The target is a pentatricopeptide repeat-containing protein from fabids.

Target sequence: MHRFYVPVDSFSLLFTIKACTQLGSPAVIQHLHGHIVKIGLSYNVYVATSLLHAYVVASFEHACALFDELTERNTVTWNTMISGYSRYGDVETARGVFEEMPLRDIASWSTMIAHSCVRE

Starting nanobody, numbered sequentially along the chain: QVQLQESGGGLVQPGGSLRLSCAASGRSISIYRMSWFRQAPGKEREFVAVAGVSGGRTFYADSVQGRFTVSRDDAKNTVYLQMNSLKPEDTAVYYCAIEPPGSPPGRASYWGQGTQVTVSS

In silico complex, binder last:
Amino acid sequence: MHRFYVPVDSFSLLFTIKACTQLGSPAVIQHLHGHIVKIGLSYNVYVATSLLHAYVVASFEHACALFDELTERNTVTWNTMISGYSRYGDVETARGVFEEMPLRDIASWSTMIAHSCVRE
Amino acid sequence: QVQLQESGGGLVQPGGSLRLSCAASGRSISIYRMSWFRQAPGKEREFVAVAGVSGGRTFYADSVQGRFTVSRDDAKNTVYLQMNSLKPEDTAVYYCAIEPPGSPPGRASYWGQGTQVTVSS
Repeated sequence: MHRFYVPVDSFSLLFTIKACTQLGSPAVIQHLHGHIVKIGLSYNVYVATSLLHAYVVASFEHACALFDELTERNTVTWNTMISGYSRYGDVETARGVFEEMPLRDIASWSTMIAHSCVRE
Repeated sequence: QVQLQESGGGLVQPGGSLRLSCAASGRSISIYRMSWFRQAPGKEREFVAVAGVSGGRTFYADSVQGRFTVSRDDAKNTVYLQMNSLKPEDTAVYYCAIEPPGSPPGRASYWGQGTQVTVSS
């Protein structure tokens, strides 16, 4: 495949995002992100989660920007960012994310406990 | 550990301008939503402005909309607040802050020591 094609449905987008994540190119992911916004799929929880994971792999800076702009967040997006800030070495910000979660589950608490124990 | 150091405050006449700077150290600010707060004597600390992550959206308190401009230079690890058309009501200690990711604008979790701005005839 010589060029990335931006699909028009959520399933094709998820596959494309996953493939682009393996390339590790922030520029390609940003192009897909722009298309997702244009076609109105940015609210789709699976698309948003996949984009967030792709950015965490490619560029944590862009992951933070995406998370900041999301209109809808779910437990997966919150937990992804808790883990992201913790691995970045910022346990205080990870705790802030945890405290902002509207609904916390066992996975959320386990994520904070694991990263707090690893980070002094 | 991020450390925030505000500067650029001072005494200015009504109608004047000041530019505040907030130099960050320890970590890059590129991953944080950055904001300005202020606290006048005997009053609660109040939100002024926020600069979203990496060129994201800016928001302003109604009292400063159109007069203040927040900006950031992530390469210099610095946030700025350009304050124009200053009024005596703007007299306060101004704080640079980091906001918790995912929070509504105006929720500070960490801030600096502040810089005094005095607007007086």

All structures and outcomes here come from computation, and none has been measured in an experiment.

## Candidate 1

The substitutions P104H and S109T, both in the binder's CDR3, bring a predicted gain in complex formation. Position 104 only grazes the target's E100, before and after. S109 has no stable contact, whereas T109 rests against the target's E92. Threonine's extra methyl group may help, though neither substitution is tested alone. Both carry forward into the running best.

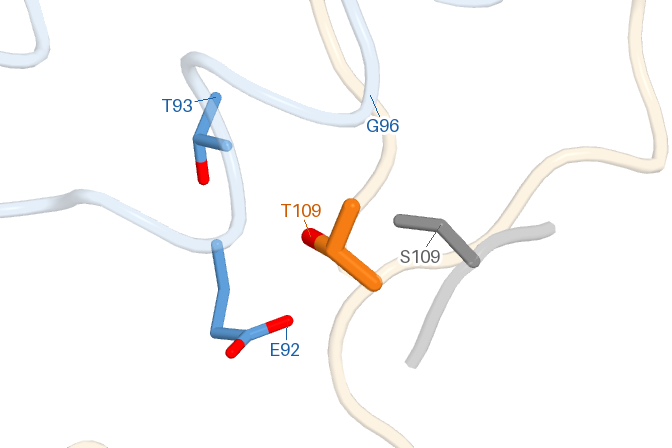
S109T near the target's E92, T93 and G96, with the old side chain gray, the new one orange and target residues blue. Each close-up shows one of several predicted models, with close polar atoms joined by dashes; a bond that most other predictions lack is treated as absent in the text.

## Candidate 2

If the binder undergoes R27F and R33A in CDR1, its complex is predicted to form far less readily. In the running best, R27 hydrogen-bonds to the backbone of the target's G89 and forms a salt bridge with D90, while R33 pairs with the target's D68. Neither replacement can complement these acids, which may be why no reliable binding pose emerges.

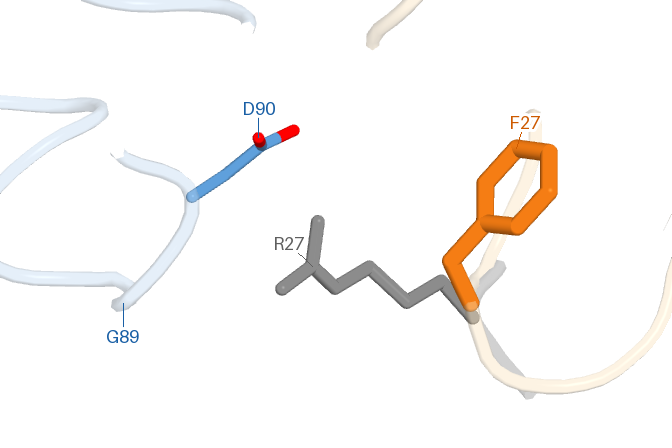
R27F by the target's G89 and D90, with the variant overlaid on the earlier pose.

## Candidate 3

Following R33I in CDR1 and S103G in CDR3, predicted binding is sharply reduced, and the binder cannot be placed with confidence. Isoleucine puts an uncharged, greasy group where arginine met the target's D68. Glycine removes the side chain that lay against the target's E100 and may loosen the loop. Either could be responsible.

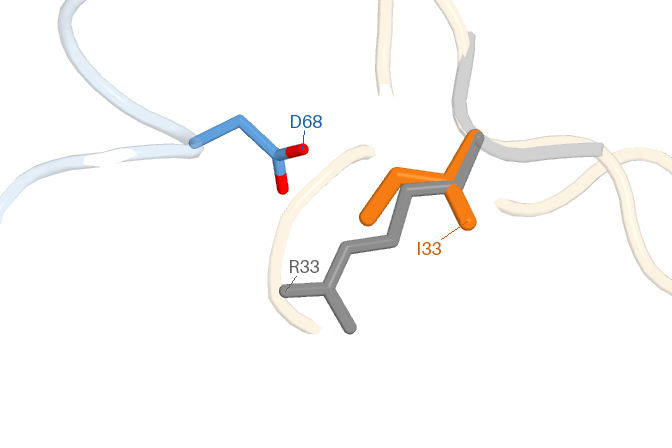
R33I by the target's D68, with the variant overlaid on the earlier pose.

## Candidate 4

With S103G and R107P in CDR3, the binder is expected to grip the target much worse. P107 still touches the target's E100 but cannot keep arginine's salt bridge, and G103 only brushes that residue. Elsewhere, the binder's R27 and Y32 stop resting against the target's D90. New contacts, including a hydrogen bond from R27 to the target's T93, apparently do not compensate.

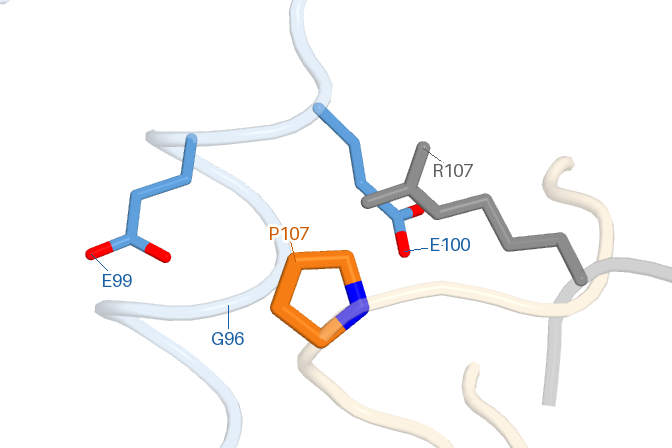
R107P near the target's G96, E99 and E100, with the old binder overlaid on the new pose.

## Candidate 5

The computed effect of Y32F in CDR1 and R107N in CDR3 is strongly detrimental. Without tyrosine's hydroxyl, F32 loses the hydrogen bond to the target's D90, and it keeps contact only with T93. The short, neutral N107 no longer holds the target's E100. Backbone hydrogen bonds from the binder's I31 to the target's Y85, and from V53 to D68, also disappear, so the disturbance extends beyond the substituted sites.

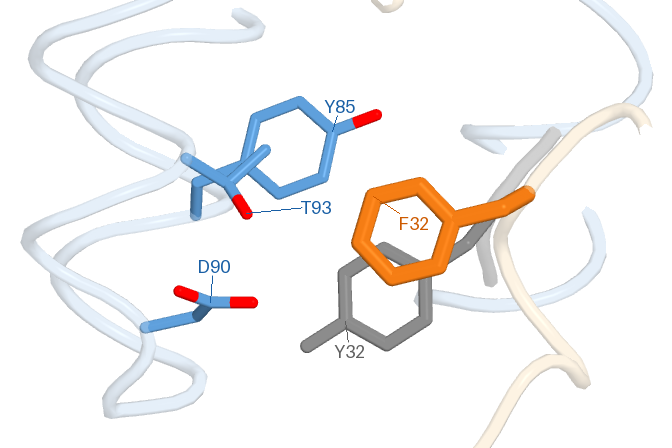
Y32F beside the target's Y85, D90 and T93.

## Candidate 6

The model says P100S and G102T in CDR3 greatly weaken the interface, leaving no dependable pose. In the running best, P100 lies against the target's G96, and the backbone of G102 hydrogen-bonds to the target's D68. Glycine can adopt backbone angles that branched threonine disfavors, so the pair may distort this turn.

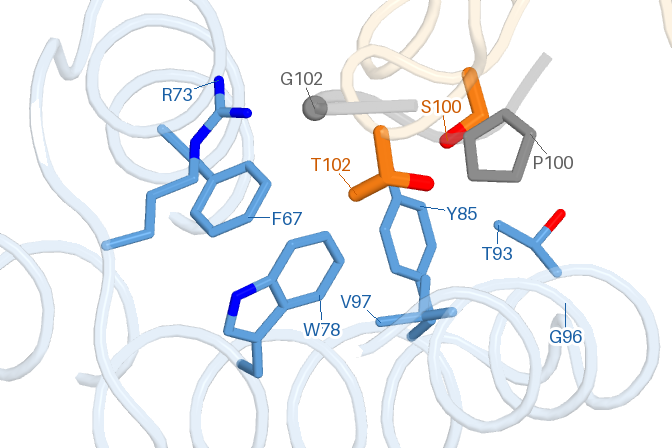
G102T and P100S near the target's F67, R73, W78, Y85, T93, G96 and V97.

## Candidate 7

Y32G and R33K in CDR1 make little predicted difference to complex formation. G32 gives up the ring's contacts and the hydrogen bond to the target's D90. K33 stays against the target's D68 without a salt bridge, but it also avoids arginine's close approach to the target's positive R73. That relief, and a new contact between the binder's T109 and the target's T93, may offset the losses. Neither lost bond seems indispensable. The running best stays unchanged.

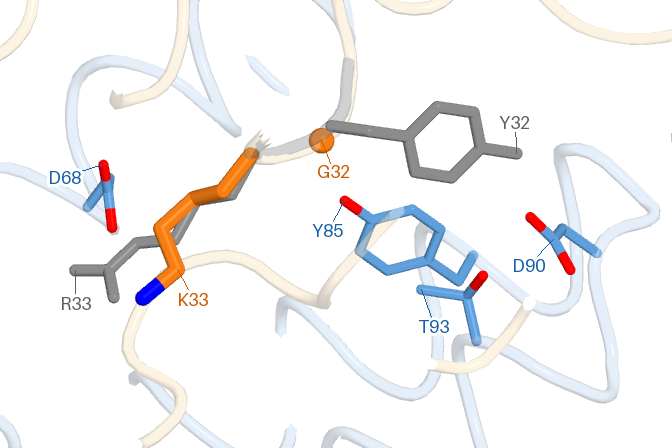
Y32G and R33K beside the target's D68, Y85, D90 and T93.

## Candidate 8

If the binder takes on Y32F in CDR1 and G55F in CDR2, the complex is expected to form much less readily, and its geometry becomes uncertain. F32 cannot hydrogen-bond to the target's D90, but candidate 7 tolerates that loss. G55 has no stable target contact, so a bulky ring there might instead upset the shape of CDR2. The contacts do not settle the cause.

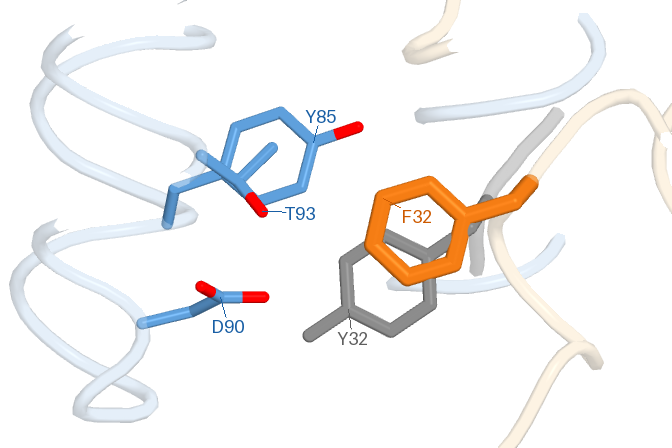
Y32F with the target's Y85, D90 and T93.

## Candidate 9

After R107S and T109A in CDR3, modelled binding falls steeply, with no trustworthy pose. Serine cannot supply arginine's salt bridge to the target's E100, and alanine offers less surface to the target's E92. Proline, asparagine and serine at 107 all appear in much poorer candidates, which suggests that the positive charge matters, although each comes with another substitution.

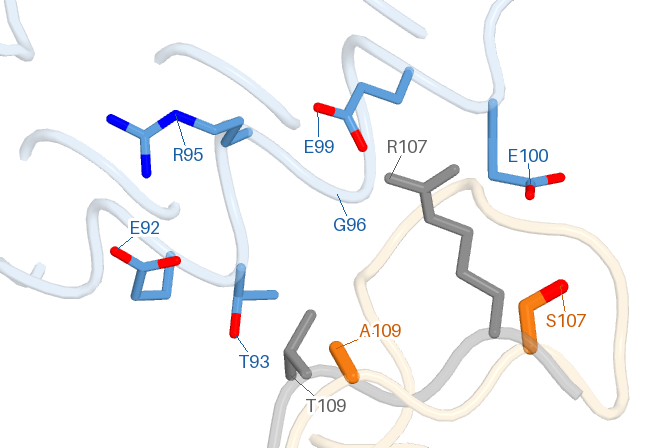
R107S and T109A near the target's E92, T93, R95, G96, E99 and E100, with the variant overlaid on the earlier pose.

## Candidate 10

With G56A in CDR2 and S103V in CDR3, the binder is predicted to grip the target better. Position 56 still only skims the target's E69, and V103, like serine, sits against the target's E100. The new contacts arise elsewhere: the binder's S54 hydrogen-bonds to E69, and T109 nestles against the target's T93 and hydrogen-bonds to it. Both replacements restrict backbone freedom and may steady their loops. This becomes the running best.

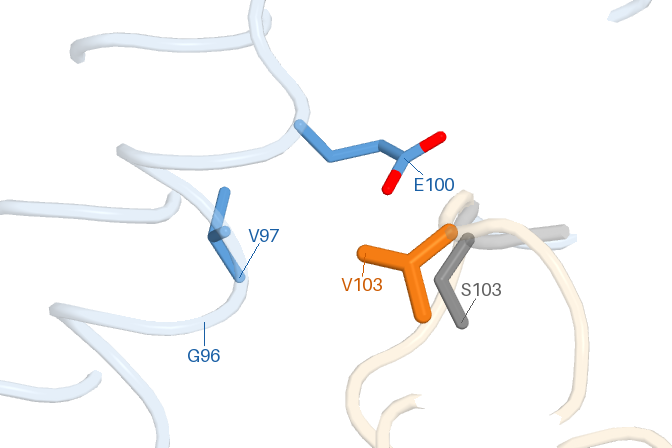
S103V beside the target's G96, V97 and E100.

## Candidate 11

The predicted effect of M34V in CDR1 and E99G in CDR3 is favorable. Neither binder position holds a lasting target contact before or after, so the benefit is probably indirect. The binder's P100 shifts from the target's G96 to Y85, P101 gains the target's C64, and R27 gains Y88, while the S54 hydrogen bond and Y32's packing against D90 are lost. The loops may settle differently, and removing a negative charge may suit this acidic surface. Both substitutions join the running best.

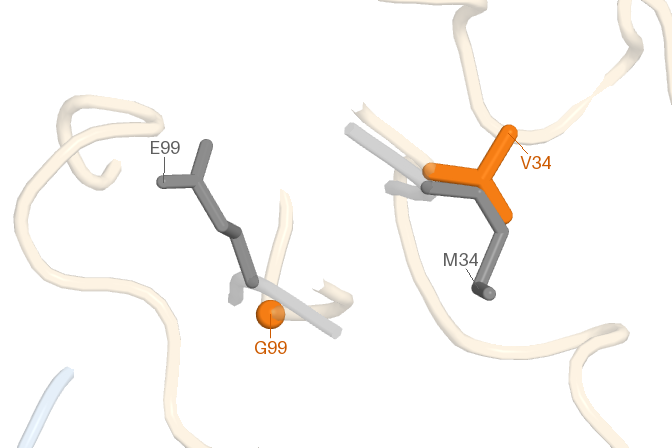
M34V and E99G in the binder, with no target residue close enough to be drawn.

## Candidate 12

According to the model, I31T in CDR1 and G102F in CDR3 severely weaken the interface, and no convincing pose remains. I31 occupies a largely hydrophobic patch formed by the target's F60, E61, C64, Y85 and Y88, which smaller, polar threonine would probably fill poorly. G102 lies just within reach of the target's F67, R73, W78 and E100, where a phenyl ring may not fit.

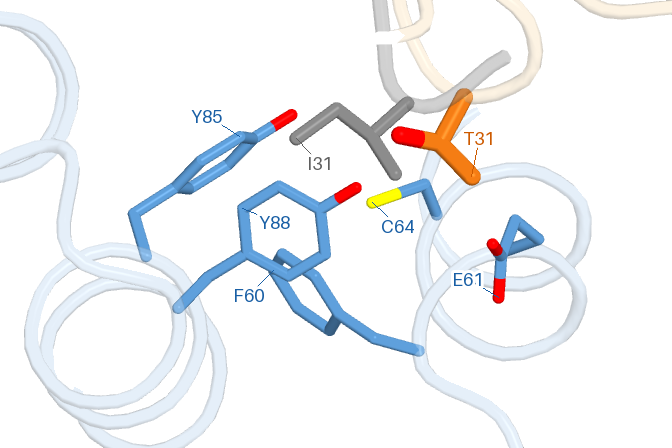
I31T among the target's F60, E61, C64, Y85 and Y88, with the variant overlaid on the earlier pose.

## Candidate 13

I31L in CDR1 and R57Y in CDR2 produce a computed loss in complex formation. Leucine keeps most of isoleucine's contacts, including the backbone hydrogen bond to the target's Y85, but no longer packs against that residue. Y57 reaches the target's D68 and hydrogen-bonds to it, while the binder's R33 loses its salt bridge there. Side-chain shape at 31 may matter, as may competition for D68.

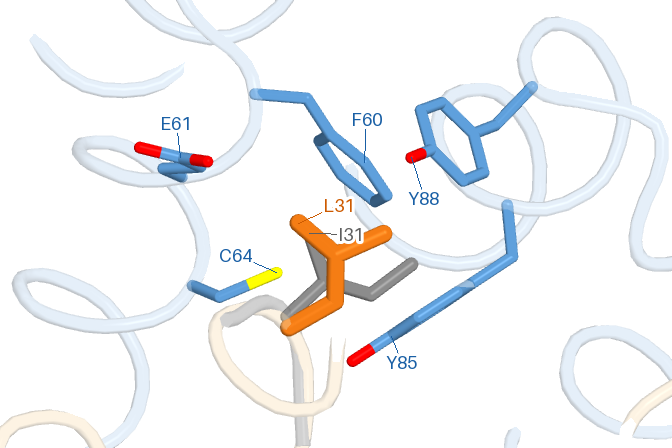
I31L among the target's F60, E61, C64, Y85 and Y88.

## Candidate 14

If Y32R in CDR1 and R57K in CDR2 are introduced, the complex is predicted to form far less readily, without a credible pose. Y32 lies against the target's Y85 and T93 and hydrogen-bonds to D90, whereas R57 is only loosely near the target's D68 and E69. Since glycine at 32 is tolerated in candidate 7, accommodating a long, charged side chain may be more troublesome than losing the ring.

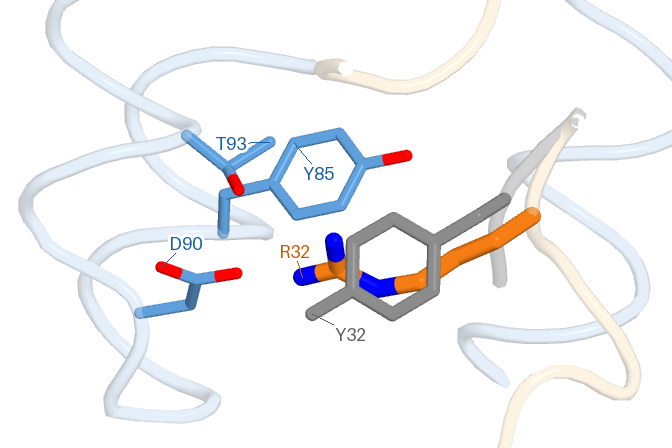
Y32R by the target's Y85, D90 and T93, with the variant overlaid on the earlier pose.

## Candidate 15

Following G52R in CDR2 and P100A in CDR3, predicted binding is essentially unaltered. R52 adds a hydrogen bond to the backbone of the target's D68 and a salt bridge to E69, which the binder's R57 now also engages. A100 keeps contact with the target's Y85 but loses proline's reach to T93 and V97. Polar gains may balance the lost packing, and the running best is retained.

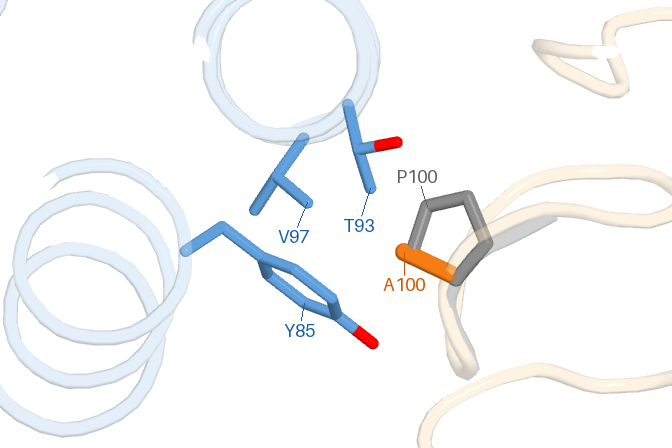
P100A beside the target's Y85, T93 and V97.

## Candidate 16

With R27F in CDR1 and P101S in CDR3, the expected grip is much worse, and the binder's placement is unresolved. Phenylalanine cannot donate arginine's hydrogen bond to the target's G89 backbone. Serine removes a rigid, nonpolar ring from against the target's C64, F67 and D68. Both changes are plausible causes.

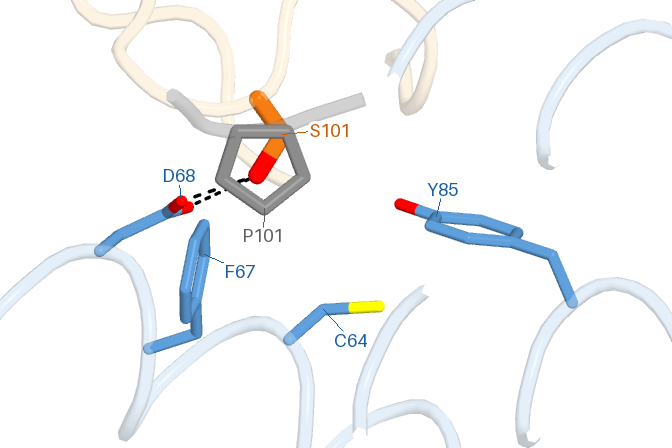
P101S near the target's C64, F67, D68 and Y85.

## Candidate 17

The modelled effect of V53P in CDR2 and V103S in CDR3 is highly detrimental. Proline lacks a backbone NH, and position 53 loses both its hydrogen bond to the target's D68 and its contact with A65. S103 still meets the target's E100 but lacks the contact valine now makes with V97. The binder's T109 also loses its hydrogen bond to the target's T93, and a new one between the H104 backbone and E100 appears insufficient.

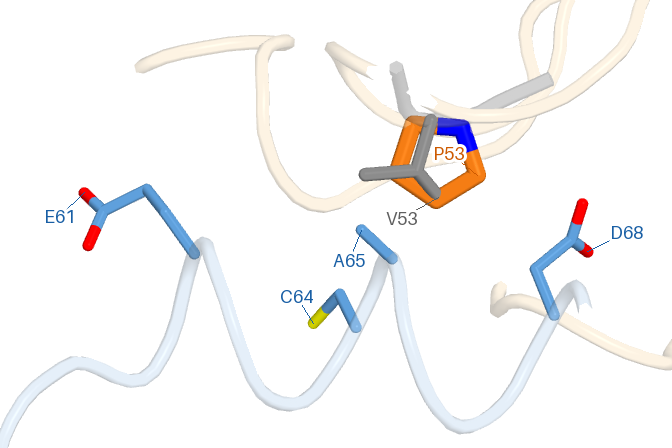
V53P beside the target's E61, C64, A65 and D68.

## Candidate 18

The model indicates that P101G and T109N in CDR3 weaken the interface greatly, with no well-defined pose. Glycine removes the ring that meets the target's C64, F67 and D68, and frees the backbone. Asparagine can hydrogen-bond but may not reproduce threonine's compact fit against the target's E92 and T93.

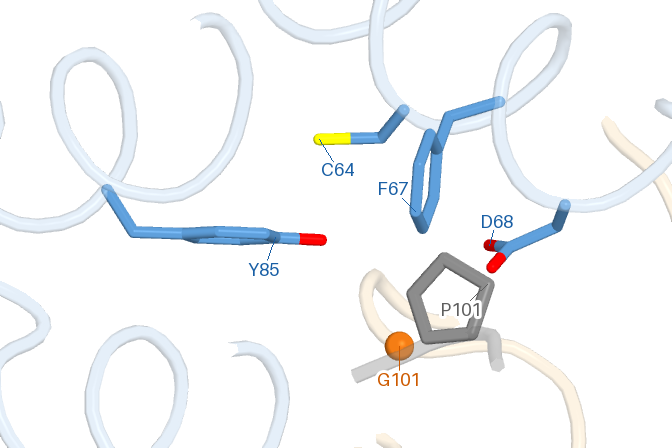
P101G near the target's C64, F67, D68 and Y85.

## What the target wants

The best design overall is candidate 11, which carries M34V, G56A, E99G, S103V, P104H and S109T. It is predicted to bind far better than the starting nanobody, with a confidently modelled interface.

Final sequence: QVQLQESGGGLVQPGGSLRLSCAASGRSISIYRVSWFRQAPGKEREFVAVAGVSGARTFYADSVQGRFTVSRDDAKNTVYLQMNSLKPEDTAVYYCAIGPPGVHPGRATYWGQGTQVTVSS

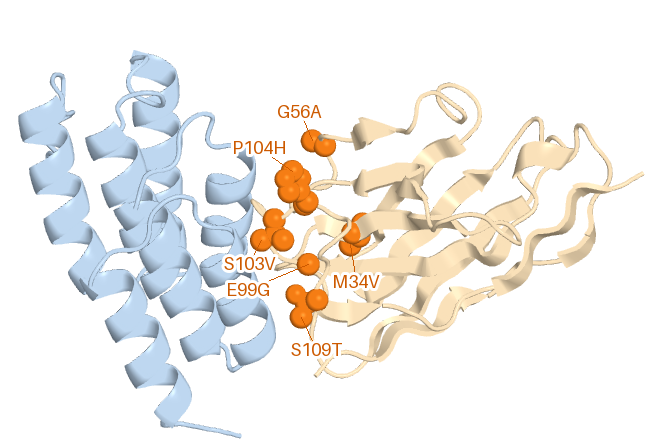
The final complex, with the target pale blue, the binder pale orange and side chains that differ from the start as orange spheres.

The predictions favor compact, nonpolar side chains against the target's helices. The binder's I31 fills the patch around F60, C64, Y85 and Y88, and P101 meets C64 and F67. V53 covers A65 while keeping its backbone free to bond with D68, and V103 reaches V97.

Around this core, they favor positive or hydrogen-bonding partners for the target's polar residues: the binder's R107 for E100, R27 for the G89–D90 loop, arginine or lysine at 33 for D68, and T109 for E92 and T93. Binder positions 32 and 100 allow smaller residues in some combinations, although tyrosine and proline remain in the best design.

The predictions disfavor removing those positive charges, replacing P101, enlarging G102, or putting proline at 53, glycine at 103, or phenylalanine or arginine at 32. Because every candidate pairs its substitutions, these preferences for individual positions remain inferences.